Side-chain substitutions in an antibody Fv against a PRD domain-containing protein

The target, a PRD domain-containing protein from Eubacteriales: MELTLRLDILRDAGQLSKENYNKIIQVINYFEEKRGVKLLEDNASMFITHLCSALGRIEENNLVNKLDDVVAQSLKENENYDEALKVAKDLEAVLGEIPDSELDFIVMHVCTLI

The starting Fv, heavy and light variable domains: VH: QVQLQQSGTELKKPGASVKISCKATGYIYKYDSIEWIKQRPGHGLEWIGEINLSSGRTNYNENFKGKATFTANTSSNTVYMQLSSLTSEDSAVYYCARTRRDIQIDYWGQGTLVTVSA VL: DIVMTQSQKFMSTSVGDRVSVTCKASQNIIDALAWYQEKPGQSPKTLIYSATNRFSGVPDRFTGSASGTDFTLTITNVQSEDLAEYFCQQLFKDPDTFGGGTKLEIK

Residues are numbered sequentially along each chain. Antibody residues are marked heavy or light, and the rest belong to the target. All structures and binding changes here come from a model that evaluates predicted interfaces, and none is measured.

The site is mostly helical. The heavy chain faces a stretch running from T4 to D12, where acidic D8 and D12 lie beside basic R11 and nonpolar L5 and I9. The light chain mainly faces K18, E19, N22, K23 and Q26. Each variant is made from the best design so far, the incumbent, and compared with it.

1. Changing D to R at heavy position 102, D to L at heavy 106 and N to S at light 53 is predicted to destabilize the complex. Heavy D102, in CDR-H3, forms a salt bridge with R11 and rests against K18, while the other substituted residues make no steady contact. Arginine beside these basic residues is a plausible cause, but the substitutions come together and the variant cannot be placed with confidence.

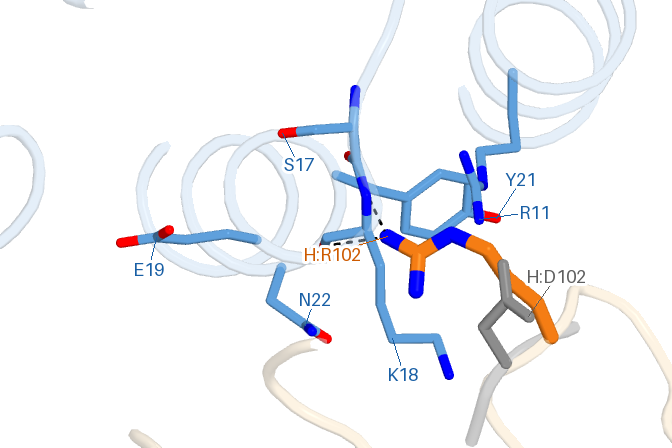
Heavy D102R near target R11, K18 and Y21, with the old side chain gray, the new one orange and target residues blue. These views use one predicted model apiece and draw its polar contacts as dashes; the description keeps to bonds found in a majority of the models.

2. The variant with R to Y at heavy position 101 is thought to be far less able to bind. This CDR-H3 arginine only grazes T4, D8 and Y21, and the tyrosine variant has no reliable pose. Such light contact does not explain the loss, though a positive charge near D8 may matter.

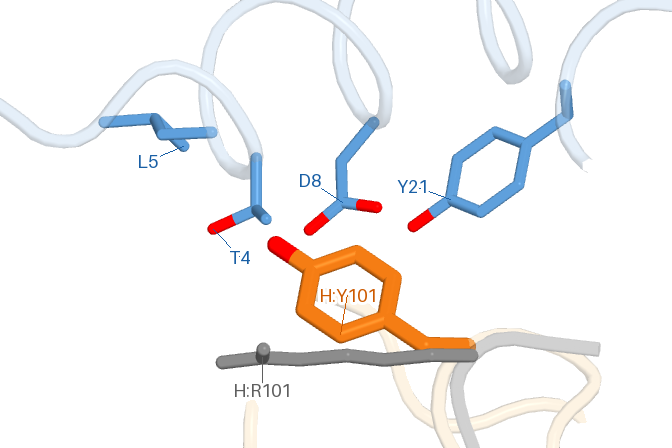
Heavy R101Y, overlaid on the earlier pose, with target T4, L5, D8 and Y21.

3. Together, Y to M at heavy position 29, R to H at heavy 101 and D to E at light 94 make predicted binding far worse. Methionine cannot reproduce the hydrogen bond from heavy Y29 to D8, and histidine is shorter than arginine and mostly uncharged. Glutamate keeps the charge that pairs light D94 with R11 and K18, but extends its reach. No dependable pose emerges, and the effects cannot be separated.

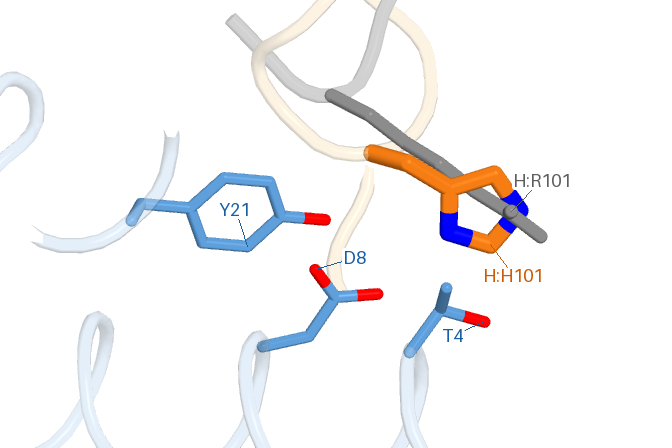
Heavy R101H with target T4, D8 and Y21.

4. With D to M at heavy position 102, predicted affinity is higher than the incumbent's. The salt bridge to R11 gives way to packing against R11, K18 and Y21. Arginine and lysine have long hydrocarbon stems, and these, with the tyrosine ring, appear to suit a flexible nonpolar side chain better than a short acid. This variant becomes the incumbent.

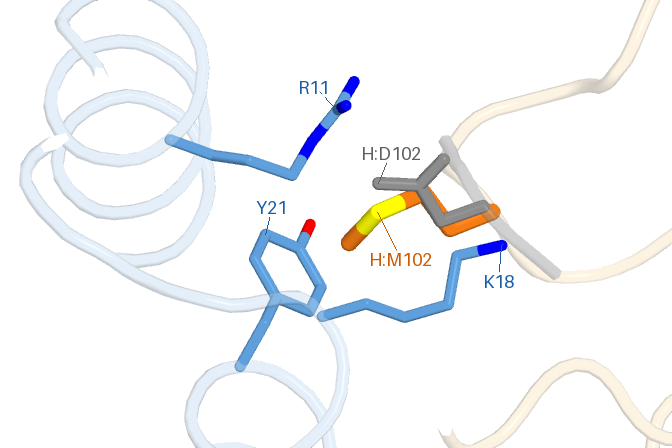
Heavy D102M with target R11, K18 and Y21.

5. According to the model, Y to I at heavy position 29 probably lowers affinity by a wide margin. The CDR-H1 tyrosine hydrogen-bonds to D8, whereas isoleucine has neither its hydroxyl nor its length, and the variant's position on the target is uncertain. The tyrosine's polar reach toward D8 is a likely reason for its value.

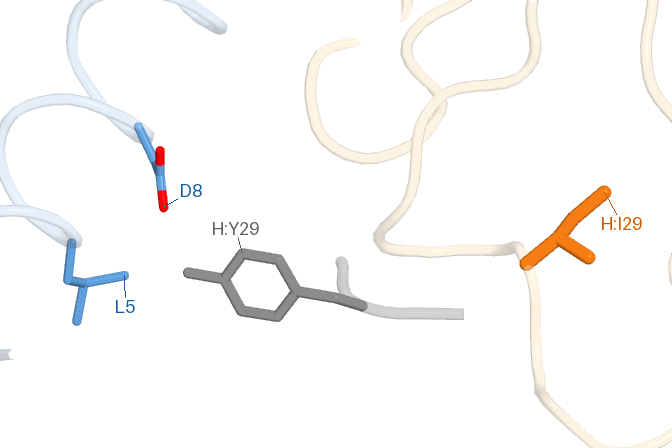
Heavy Y29I, overlaid on the earlier pose, with target L5 and D8.

6. Substituting L to M at light position 91 leaves the modelled complex about as stable as before. Both residues hydrogen-bond to N22 through the CDR-L3 backbone, which presumably explains why the side chain matters little. The incumbent stays.

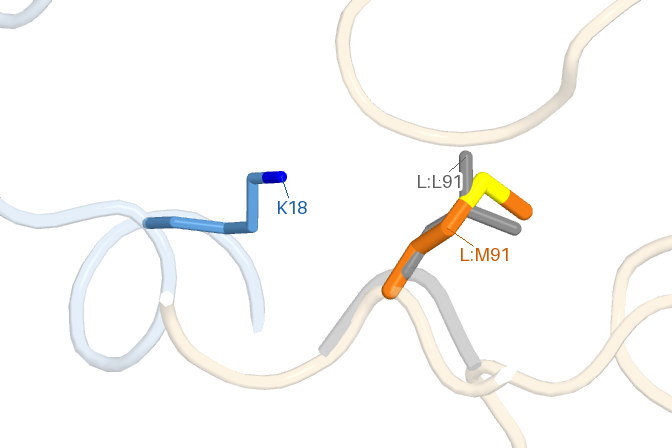
Light L91M with target K18.

7. The variant with F to N at light position 92 is expected to be less able to bind. Asparagine keeps the main-chain hydrogen bond and packing with E19, and hydrogen-bonds to N22, but loses the phenylalanine's packing on N22. Light I30 gains contact with N22 and K23, while light K93 and D94 lose packing on E19 and K18. The ring seems to help seat CDR-L3 in a way that a small amide cannot.

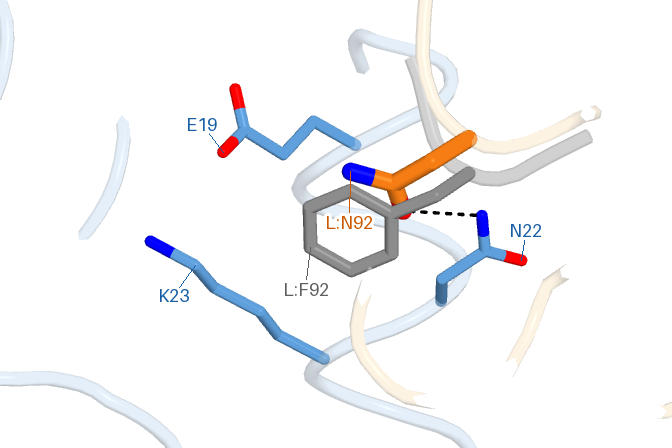
Light F92N with target E19, N22 and K23.

8. Changing M to R at heavy position 102 makes the Fv bind worse in the model. Arginine still lies against R11, but brings a like charge close to it and gives up the packing on K18 and Y21. Repulsion and lost nonpolar contact probably both contribute. Of the residues tried here, uncharged methionine fares best.

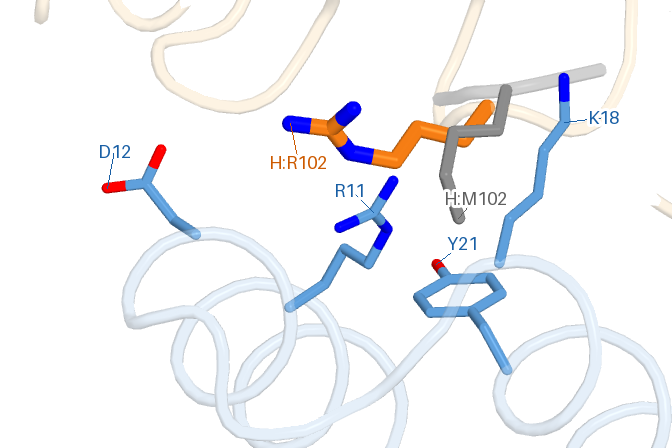
Heavy M102R with target R11, D12, K18 and Y21.

9. For R to Q at heavy position 57, F to L at light 92 and K to Y at light 93, computed affinity is far lower. In the incumbent, heavy R57 lies against D12, light F92 against E19 and N22, and light K93 forms a salt bridge with E19. The variant removes positive charge near both acids along with the phenylalanine ring. Its pose is unresolved, and no single substitution can be blamed.

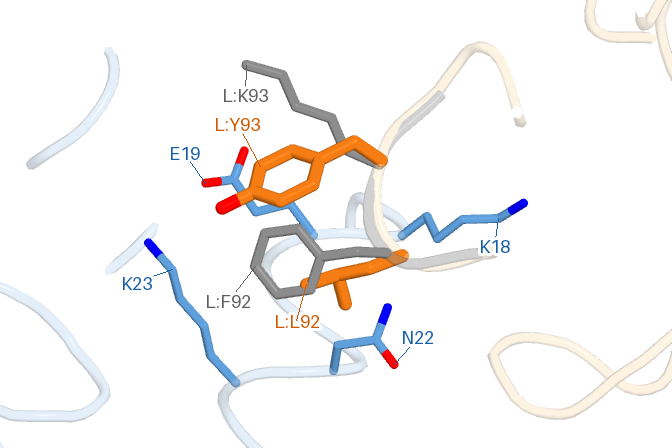
Light F92L and K93Y, overlaid on the earlier pose, with target K18, E19, N22 and K23.

10. The model suggests that R to F at heavy position 57, I to L at light 30 and F to S at light 92 together lower affinity sharply. The original residues pack against D12, Q26 and the E19–N22 surface, respectively, and the variant yields no trustworthy pose. Serine is much smaller than phenylalanine, so a loss at light 92 would agree with variant 7, but the individual effects are unknown.

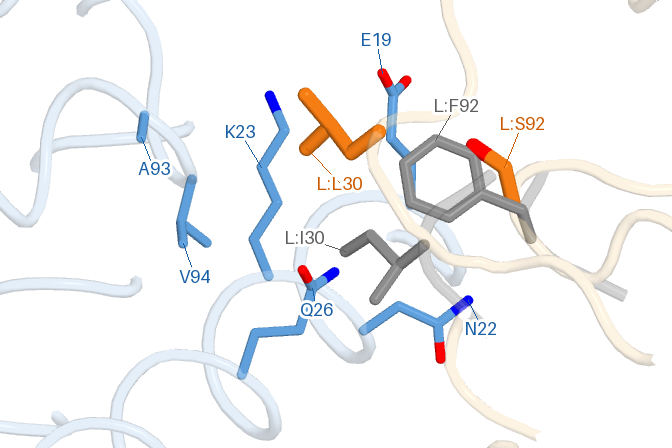
Light F92S and I30L with target E19, N22, K23, Q26 and V94.

11. On its own, I to L at light position 30 is predicted to stabilize the complex. This CDR-L1 residue keeps its packing on Q26 and now also reaches K23. Leucine branches farther from the backbone than isoleucine, which may fit this surface better. The loss in variant 10 therefore probably involves its other substitutions. Light L30 joins heavy M102 in the incumbent.

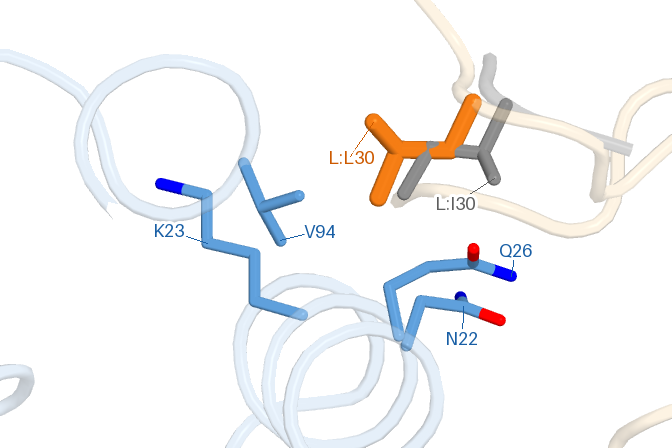
Light I30L with target N22, K23, Q26 and V94.

12. The variant with Y to I at heavy position 31, N to L at heavy 59 and R to N at heavy 101 is thought to be much less able to bind. Heavy Y31 spreads across L5, D8, I9 and D12, a surface that isoleucine is unlikely to cover. Heavy N59 only brushes R11, and heavy R101 again loses its charge. With several changes and no settled pose, the cause remains open.

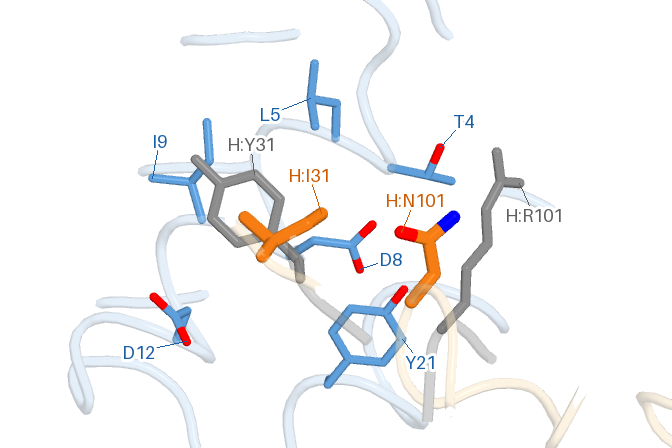
Heavy Y31I and R101N with target T4, L5, D8, I9, D12 and Y21.

13. Changing K to Y at light position 93 makes modelled binding far worse. Tyrosine still packs against E19 but cannot form the salt bridge, and light L30 loses its contact with K23. The charge pair thus appears to matter more than the packing, and its removal may also account for much of the loss in variant 9.

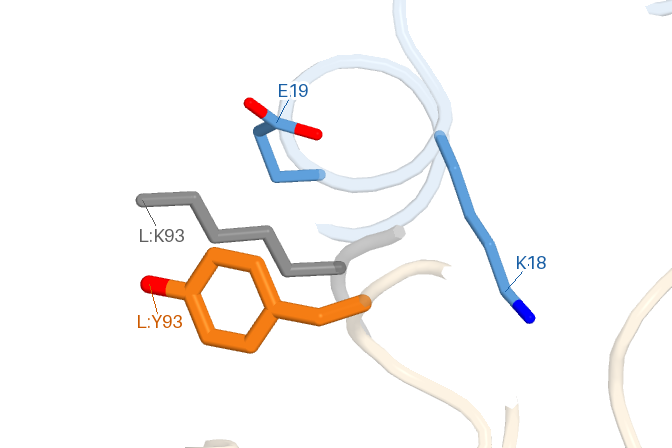
Light K93Y with target K18 and E19.

14. With L to Q at light position 91, predicted affinity is similar to the incumbent's. The backbone hydrogen bond to N22 persists, as it does with methionine. Elsewhere, heavy M102 trades K18 and Y21 for D12, heavy I103 meets Y21, and light L30 reaches V94. These shifts bring no clear gain, and the incumbent stays.

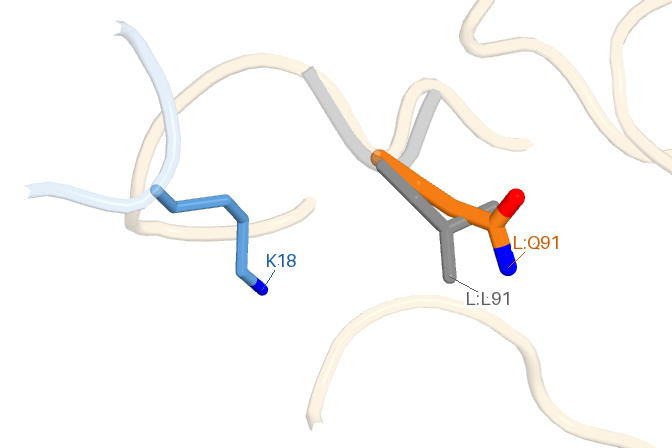
Light L91Q with target K18.

15. In the model, S to Y at heavy position 33, D to N at light 31 and L to Q at light 91 together probably boost affinity. Heavy S33 has no steady contact, but the longer tyrosine hydrogen-bonds to D12, as heavy S55 now does too. Light position 31 loses its hydrogen bond to Q26, while light Q91 keeps the backbone bond to N22. The new bonds to D12 are a plausible source of the gain, though neither heavy Y33 nor light N31 is tested alone. All three substitutions enter the incumbent.

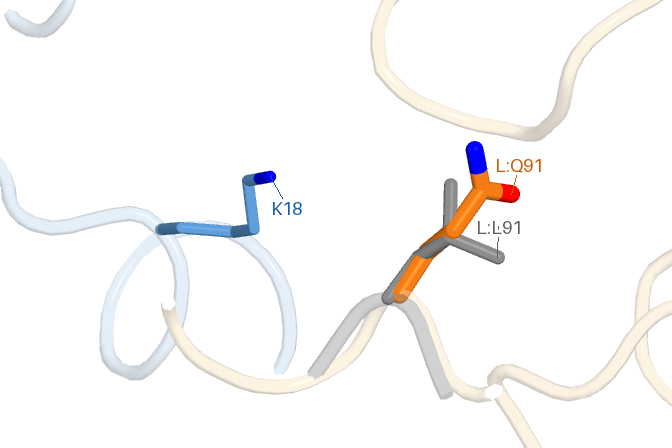
Light L91Q with target K18.

16. Substituting N to Q at heavy position 59 leaves the predicted stability essentially unchanged. The CDR-H2 asparagine makes only glancing contact with R11, and glutamine makes no steady contact, so there seems little to lose. The incumbent stays.

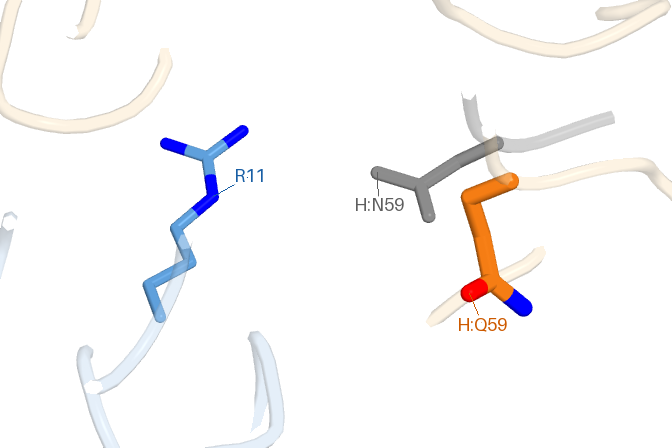
Heavy N59Q with target R11.

17. The variant with D to Y at light position 96 is expected to be far less able to bind. The CDR-L3 aspartate forms a salt bridge with K18, and the tyrosine variant cannot be positioned reliably. Loss of the charge, added bulk, or both could be responsible.

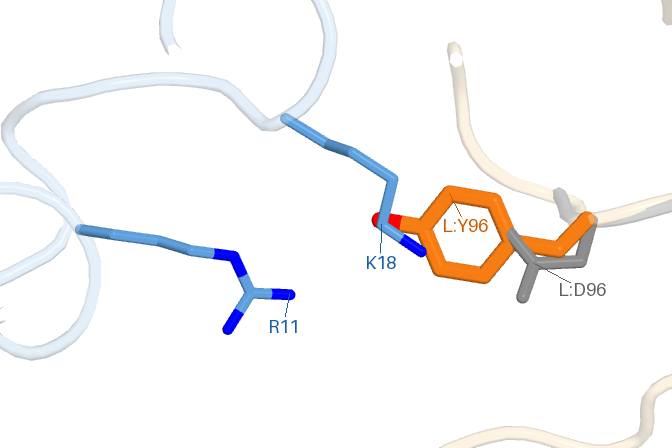
Light D96Y, overlaid on the earlier pose, with target R11 and K18.

18. Changing S to D at heavy position 55 makes computed binding far worse. A hydrogen bond to D12 is replaced by a close approach of like charges, and heavy N52 also loses its bond to D12. A new backbone hydrogen bond between light L30 and Q26 does not compensate. Repulsion probably disrupts the polar network around D12.

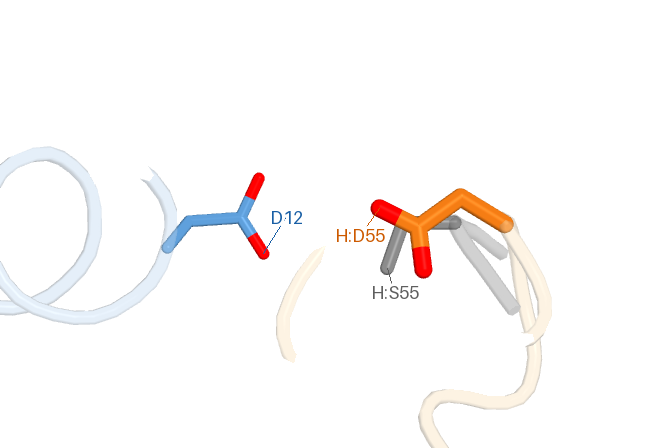
Heavy S55D with target D12.

The best design is variant 15, carrying heavy S33Y and D102M and light I30L, D31N and L91Q. It is predicted to bind far better than the starting Fv, with moderate confidence in the modelled interface.

Its sequence: VH: QVQLQQSGTELKKPGASVKISCKATGYIYKYDYIEWIKQRPGHGLEWIGEINLSSGRTNYNENFKGKATFTANTSSNTVYMQLSSLTSEDSAVYYCARTRRMIQIDYWGQGTLVTVSA VL: DIVMTQSQKFMSTSVGDRVSVTCKASQNILNALAWYQEKPGQSPKTLIYSATNRFSGVPDRFTGSASGTDFTLTITNVQSEDLAEYFCQQQFKDPDTFGGGTKLEIK

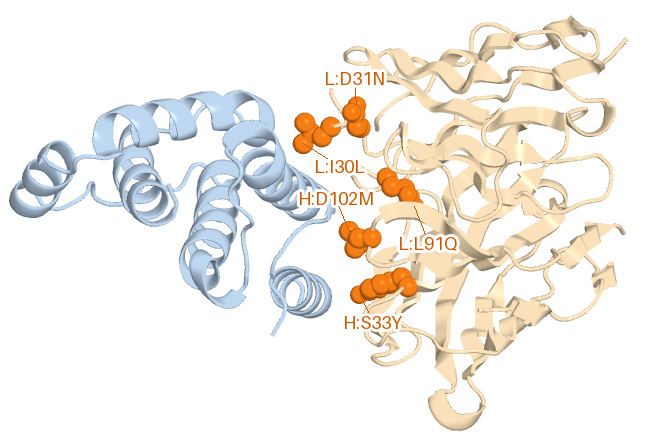
The final complex, with the target pale blue, the Fv pale orange and the side chains that differ from the start as orange spheres.

On the heavy chain, the predictions favor hydrogen-bond donors and positive charge facing the target's acids. Heavy Y33, N52 and S55 surround D12, with heavy R57 packed alongside. Heavy Y29 hydrogen-bonds to D8, and heavy R101 now forms a salt bridge with D8 and a hydrogen bond with T4. Heavy Y31 covers the patch around L5 and I9, although it is never varied alone. R11 pairs with heavy E50, yet at heavy 102 the preference is for a flexible nonpolar side chain against R11 and Y21.

On the light chain, they favor lysine at 93 for E19 and aspartate at 96 for K18, which also pairs with light D94. Phenylalanine suits light 92, against E19 and N22, and leucine suits light 30, against K23, Q26 and V94. Light 91 and heavy 59 tolerate the substitutions tried. The changes to avoid are an acid beside D12, an added base beside R11, loss of the charged side chains at heavy 101 and light 93 and 96, and smaller replacements for the rings at heavy 29 and light 92.